# Shaping a minibinder against phosphoribosyl-ATP pyrophosphatase

Our starting design was a 70-residue minibinder that rested its third and fourth helices, along with its tail, against phosphoribosyl-ATP pyrophosphatase from Bacillota. Every structure and binding effect here came from computation, not measurement.

The target: MLETLYQEALKRKKEPKEGSYTSYLYDKGLDKILKKVGEEATEVVIAAKNADKNEMANETADLLYHLAVALVETGVSLEEVETVLQARQGKQSRIHDRPEIDHY

The starting binder: SLADRIQEIIDSGVLTGEARAEAERLAAKVRSGEMSDKQALEVLDNAPRRSPLRRLHKAMLRAGPAFYNQ

Predicted starting complex, target first:
Amino acid sequence: MLETLYQEALKRKKEPKEGSYTSYLYDKGLDKILKKVGEEATEVVIAAKNADKNEMANETADLLYHLAVALVETGVSLEEVETVLQARQGKQSRIHDRPEIDHY
Amino acid sequence: SLADRIQEIIDSGVLTGEARAEAERLAAKVRSGEMSDKQALEVLDNAPRRSPLRRLHKAMLRAGPAFYNQ
Repeated sequence: MLETLYQEALKRKKEPKEGSYTSYLYDKGLDKILKKVGEEATEVVIAAKNADKNEMANETADLLYHLAVALVETGVSLEEVETVLQARQGKQSRIHDRPEIDHY
Repeated sequence: SLADRIQEIIDSGVLTGEARAEAERLAAKVRSGEMSDKQALEVLDNAPRRSPLRRLHKAMLRAGPAFYNQ
């Protein structure tokens, strides 16, 4: 699903379309896109504090969409983000594997 | 068009009261040519939190690809 959002955002960057909200965001530029990311993140916080599961899901989806647009606009691929996350999963084993006896 | 996307949201019944009324006014302005699609998107994007037009904007985003990629 996040990959689909990214690919759609990327396609719209390459093929602008009149009336498209995504094309509008690219036309306005990075500052506007980032403002929307911050706004949607704030809405996630509010939904969570209100214990509103439906709004939490909707606002999280809105945030992910705008993050996908931000990734495209900044030239960061979803694959690059996934690589970072995969590397962190490998490091989890080392965090849990710190014996006190490794000083001889 | 954007006016058609707004009308679909109105027709779905998800907007009531002032939010529906403001959506109808915005759709009419776009349909008549008083506002371009870009001008209307800017109005929606800048709509204050808790305002009637913010509710329209959220409903349109939640319609998904029909709004943001079309």

Let's walk along the interface. On binder helix 3, L41 lay against target G19, Y21 and Y24, while D45 formed salt bridges with target K32 and K36. On helix 4, H57 and L61 also touched target Y21, and the positively charged K58 and R62 faced an acidic patch made of target E40, E55, E59 and D62. The binder's tail added hydrogen bonds around target S20 and T22.

Each variant was built on the best design so far, the current lead, and compared with it.

## N46Y

N46Y was predicted to leave binding about the same. On binder helix 3, the asparagine had made a hydrogen bond to target K32, and tyrosine made one too. Binder D45 lost its packing against target K36, and the larger ring brought no evident benefit. The starting design remained the current lead.

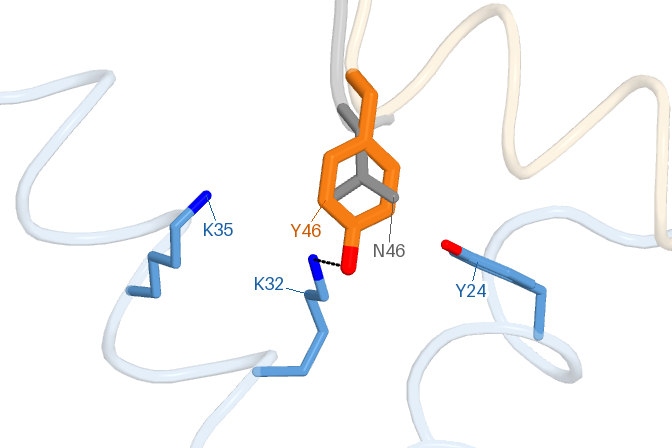
Binder N46Y near target Y24, K32 and K35, with the old side chain gray, the new one orange and target residues blue. In every panel, a dashed line is a polar contact in that particular model; the description keeps to bonds found in a majority of the models.

## K38N+D45Y

With K38N+D45Y, predicted affinity hardly moved. Both helix 3 positions gave up salt bridges, K38 to target D27 and D45 to target K32 and K36. The new asparagine only grazed target Y24, but the tyrosine lay against target Y24, L25, K32 and K36 and hydrogen-bonded to the K32 backbone. That packing may have compensated for the lost charge pairs. Neither mutation was kept.

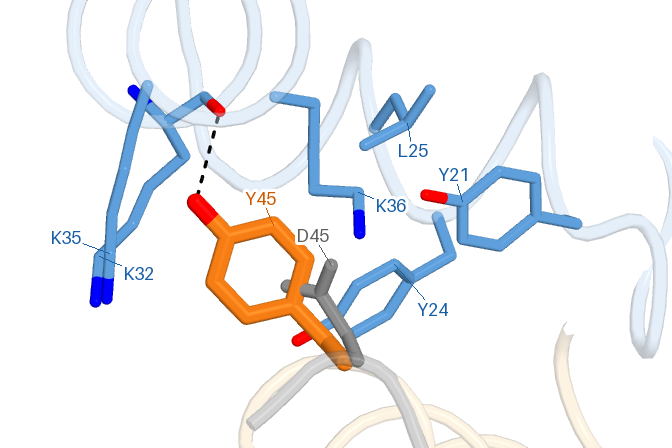
Binder D45Y among target Y21, Y24, L25, K32, K35 and K36.

## K38A+L41K

K38A+L41K was predicted to weaken binding and was dropped. No reliable pose emerged, so we can reason only from the old contacts. Alanine could not reproduce the salt bridge to target D27, and lysine put a charge where leucine had covered target G19, Y21 and Y24. Burying that charge could be costly, though the two effects were not separated.

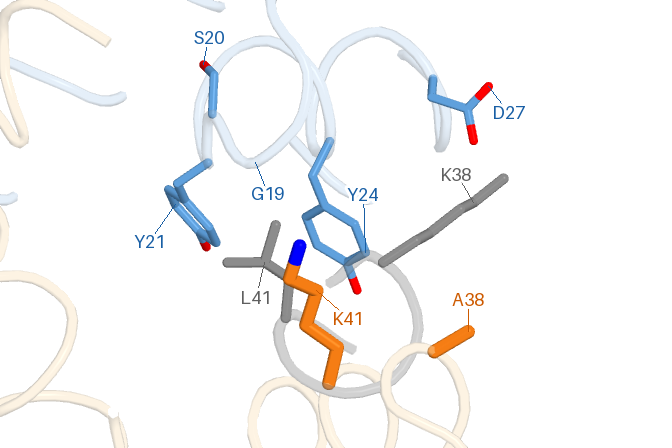
Binder K38A+L41K with target G19, S20, Y21, Y24 and D27.

## E42S+R49W

Predicted binding was essentially unchanged by E42S+R49W, and the current lead stayed. Serine still touched target Y24 but lost the salt bridge to target K28. In the loop after binder helix 3, tryptophan kept contact with target I46 while giving up E43. Elsewhere, binder R54 gained a salt bridge to target E40 and the tail lost some contacts, so gains and losses may have balanced.

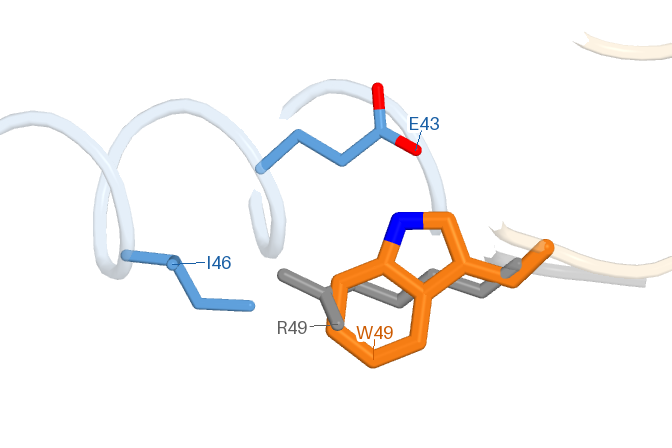
Binder R49W beside target E43 and I46.

## R49A+L61Y

Predicted affinity decreased with R49A+L61Y, so the pair was set aside. Binder R49 had paired with target E43, and L61 had nestled against target Y21 and H66. The variant could not be placed with confidence. A lost charge pair, or a larger and more polar ring in the leucine's space, could each have contributed.

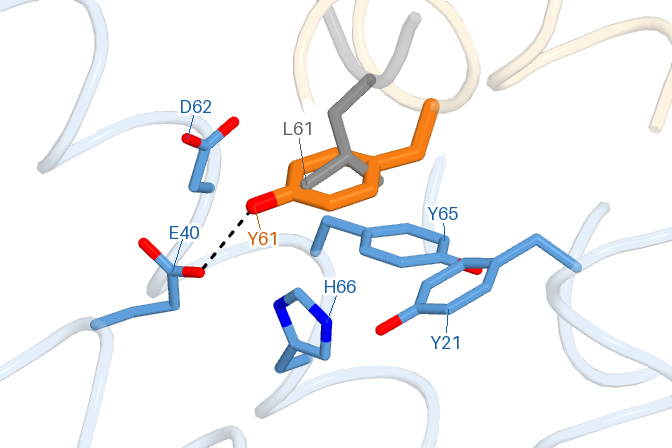
Binder L61Y with target Y21, E40, D62, Y65 and H66.

## D45L+R62M

The D45L+R62M variant was predicted to bind far worse and was discarded. It had no dependable pose. Both mutations removed charges that complemented the target: D45 had paired with target K32 and K36, and R62 with target E55 and E59. Remember, though, that uncharged tyrosine was tolerated at binder position 45, so losing that charge is unlikely to be the whole explanation.

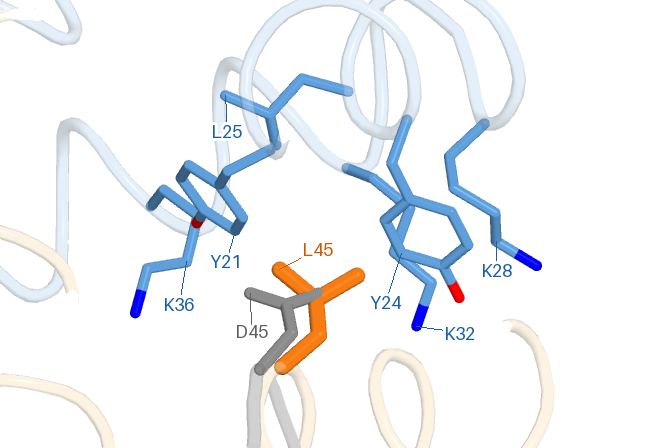
Binder D45L amid target Y21, Y24, L25, K28, K32 and K36.

## E42N

E42N was predicted to be harmless, but offered no gain and was not kept. This helix 3 position traded its salt bridge to target K28 for a hydrogen bond to target Y24, whose side chain it still touched. Together with the earlier serine, that suggested the salt bridge was dispensable.

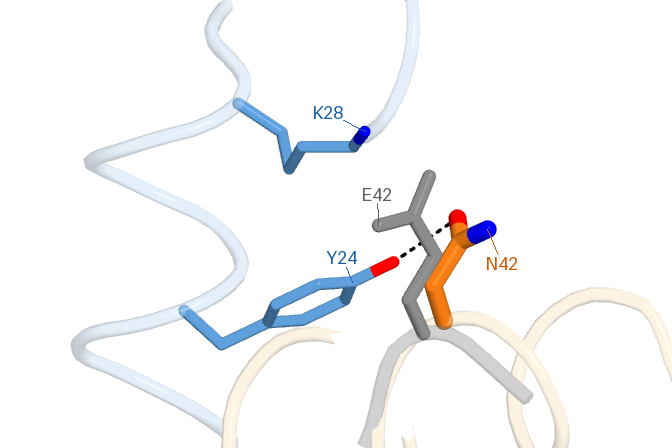
Binder E42N next to target Y24 and K28.

## H57D

H57D was predicted to weaken binding greatly and went no further. The histidine on helix 4 had rested against target Y21, and with aspartate no trustworthy pose was found. Here a single mutation was responsible. A plausible reading is that a short, charged carboxylate, which prefers water, made a poor substitute for a ring lying against tyrosine.

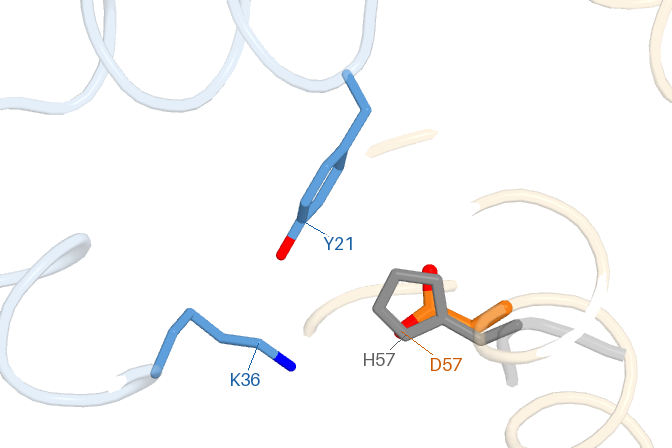
Binder H57D with target Y21 and K36.

## L61W

Predicted binding was weaker with L61W, so leucine stayed. Where leucine had met target Y21 and H66, tryptophan lay against target D62 and Y65 and hydrogen-bonded to D62. Meanwhile, binder R54 lost its salt bridge to target E43, and binder Y68 lost backbone hydrogen bonds to target S20 and T22. The bulky ring may have made its own contacts at the expense of the wider fit.

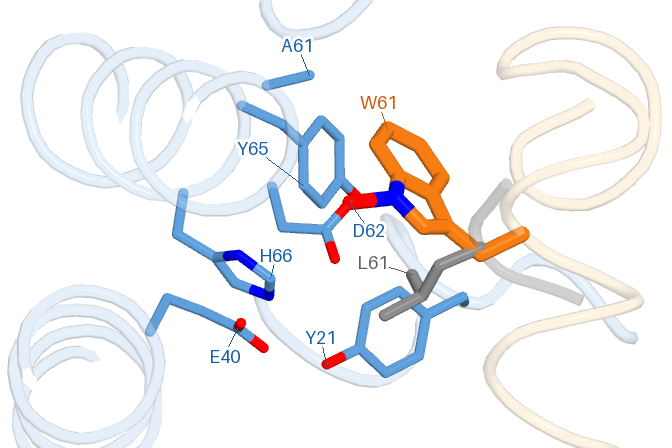
Binder L61W among target Y21, E40, A61, D62, Y65 and H66.

## N46G

N46G made no real difference to predicted affinity and was not adopted. Glycine gave up the hydrogen bond to target K32, and binder D45 again lost its packing against target K36. With both tyrosine and glycine tolerated, binder position 46 appeared to contribute little.

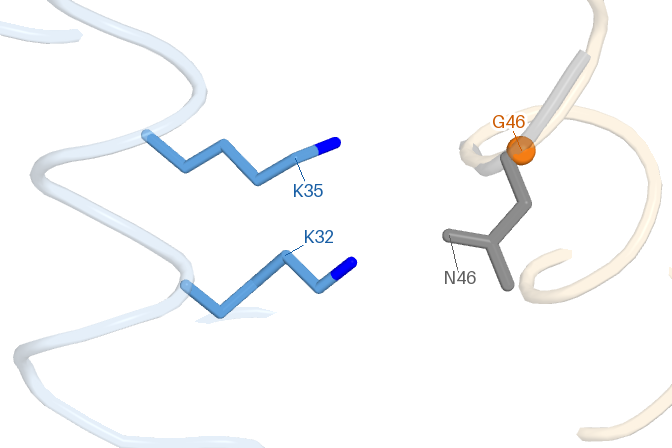
Binder N46G near target K32 and K35.

## A27L

A27L was predicted to strengthen binding, and this variant became the current lead. The position lay on binder helix 2, where neither residue made steady contact with the target.

The changes appeared elsewhere. Binder D45 gained a backbone hydrogen bond to target K36, binder L61 reached target D62, and binder R54 switched from target E39 and E43 to E40. Binder F67 lost its packing against target Y21. Leucine may have adjusted how the binder's helices fitted together, but the contacts alone did not explain the gain.

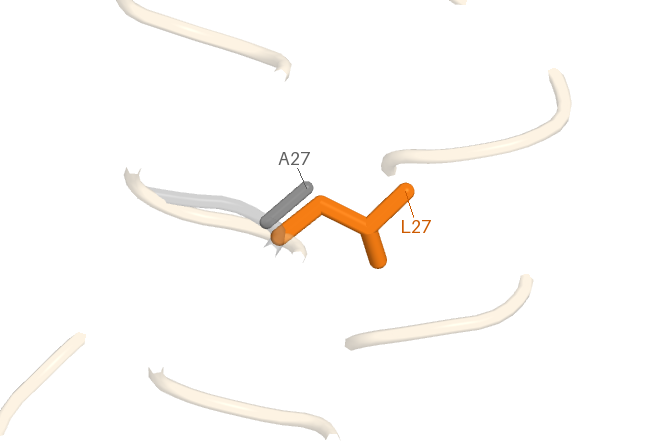
Binder A27L, with no target residue close enough to be drawn.

## N69Q

N69Q was predicted to be harmful and was dropped. In the current lead, this tail asparagine made a backbone hydrogen bond to target S20 and a hydrogen bond to target Y65. Glutamine instead made a backbone hydrogen bond to target R12, while binder Y68 left target Y21 for L5 and Y65. One extra methylene seemed enough to reseat the tail less favorably.

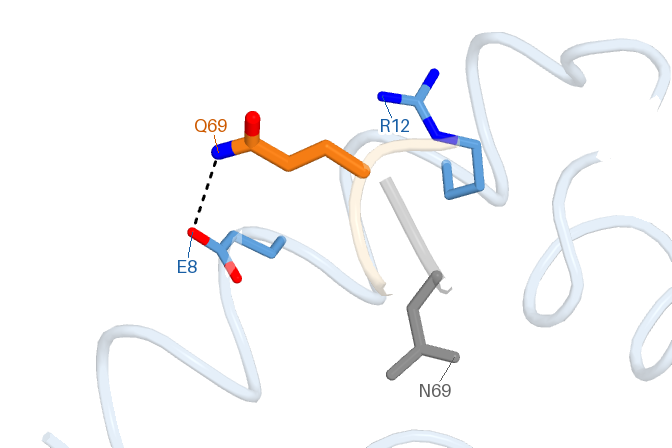
Binder N69Q with target E8 and R12, the old binder laid onto the new pose.

## L41N+Y68R

For L41N+Y68R, predicted affinity decreased, and the current lead was retained. Asparagine hydrogen-bonded to the backbone of target G19 and still touched target Y24, but no longer covered Y21. In the tail, arginine found no steady partner, and binder N69 lost its bond to target S20. Both mutated positions had thus let go of target Y21, and either might account for the decline.

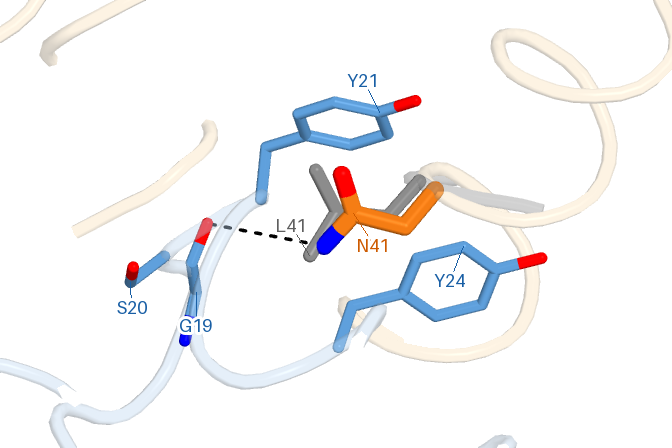
Binder L41N beside target G19, S20, Y21 and Y24.

## K58Y+N69G

K58Y+N69G left predicted binding far weaker and was rejected. No convincing pose was obtained. Binder K58 had formed salt bridges with target E40, E59 and D62, which tyrosine could not replace. Glycine removed the side chain that bonded to target Y65 and probably loosened the tail. The lost charge is a tempting explanation, but it was not tested alone.

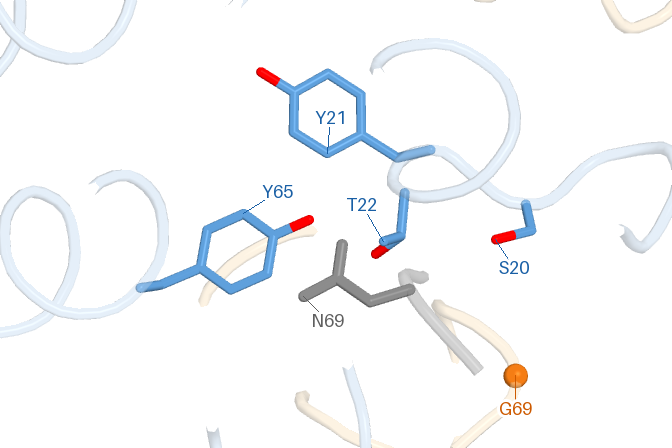
Binder N69G with target S20, Y21, T22 and Y65, the variant laid onto the earlier design's pose.

## D45P+H57T

Predicted affinity decreased sharply with D45P+H57T, and neither mutation was carried forward. The pose was uncertain, so we turn to chemistry. Proline removed the acid facing target K32 and K36 and may have distorted binder helix 3. Threonine, like aspartate before it, took away the ring that had met target Y21. Either could have done substantial damage.

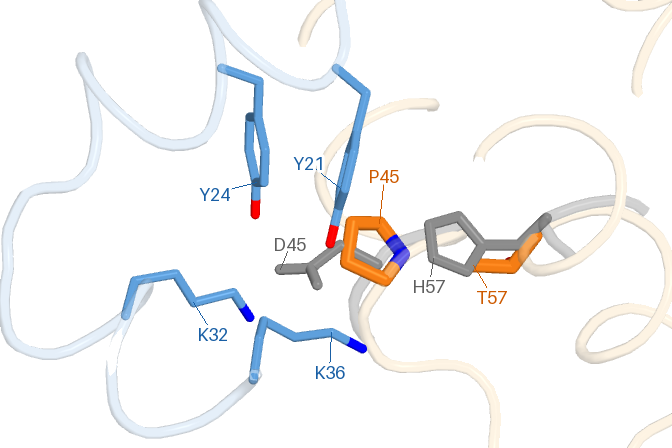
Binder D45P+H57T with target Y21, Y24, K32 and K36.

## I9V+Y68R

The I9V+Y68R variant was predicted to bind better and took over as the current lead, with A27L retained. Position 9, on binder helix 1, had no steady target contact before or after. Arginine gave up the tyrosine's contacts with target Y21, but formed a salt bridge with target E8, lay against Y65 and made backbone hydrogen bonds to S20 and T22. Binder F67 took up target Y21, and binder R54 regained target E39, although binder D45 and N69 lost some contacts.

Notice that Y68R had found no partner when paired with L41N. Its behavior apparently depended on context, and we cannot divide the credit between it and I9V.

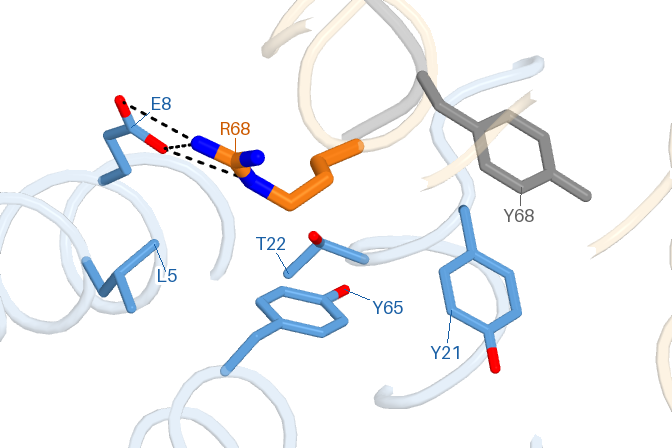
Binder Y68R among target L5, E8, Y21, T22 and Y65.

## K38F+M60L

Predicted affinity increased with K38F+M60L, and both mutations joined the current lead. On helix 3, phenylalanine replaced the salt bridge to target D27 with packing against target Y24 and D27. Position 60, on helix 4, made no lasting target contact as either residue. The ring may have extended the nonpolar patch beside binder L41, while leucine may have acted within the binder; neither was tested separately.

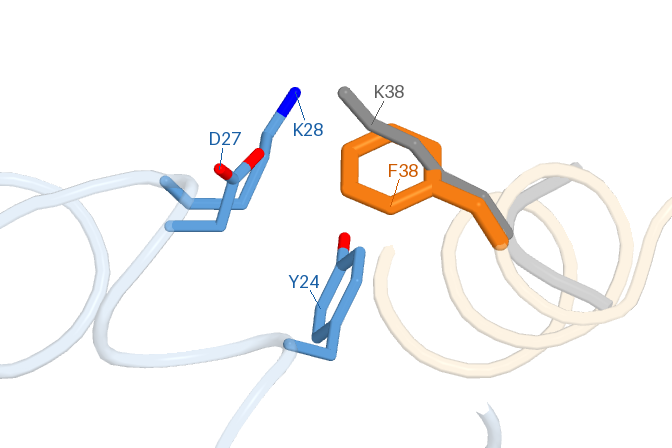
Binder K38F beside target Y24, D27 and K28.

## What this target wants from a binder

The best design overall carried I9V+A27L+K38F+M60L+Y68R. It was predicted to bind far better than the starting design, with a confidently modelled interface.

Its sequence: SLADRIQEVIDSGVLTGEARAEAERLLAKVRSGEMSDFQALEVLDNAPRRSPLRRLHKALLRAGPAFRNQ

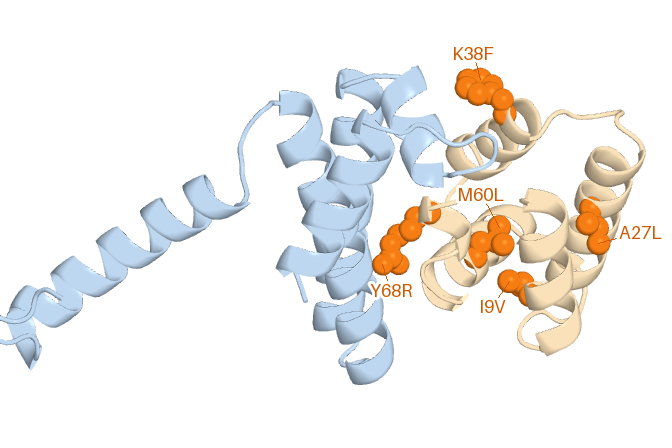
The whole final complex, with the target pale blue, the binder pale orange and side chains that differ from the start as orange spheres.

The predictions favored covering target Y21 and Y24 with nonpolar or ring-shaped side chains, here binder F38, L41, H57, L61 and F67. Single mutations gave the clearest evidence, supporting histidine over aspartate at 57 and leucine over bulky tryptophan at 61.

Around that center, they favored complementary charges: binder K58 and R62 at the target's acidic patch, and binder D45 at target K32 and K36, although tyrosine could stand in at 45. That evidence came from paired mutations. In the tail, the preferred arrangement kept binder N69, paired binder R68 with target E8, and ran backbone hydrogen bonds along target S20 to T22. Binder positions 42 and 46 were forgiving, while leucine at 27 helped from outside the interface.

Finally, the predictions argued against an acid at binder position 57, a large ring at 61 and a longer amide at 69. More tentatively, they disfavored polar residues at 41, leucine or proline at 45, and removing the positive charges at 58 and 62.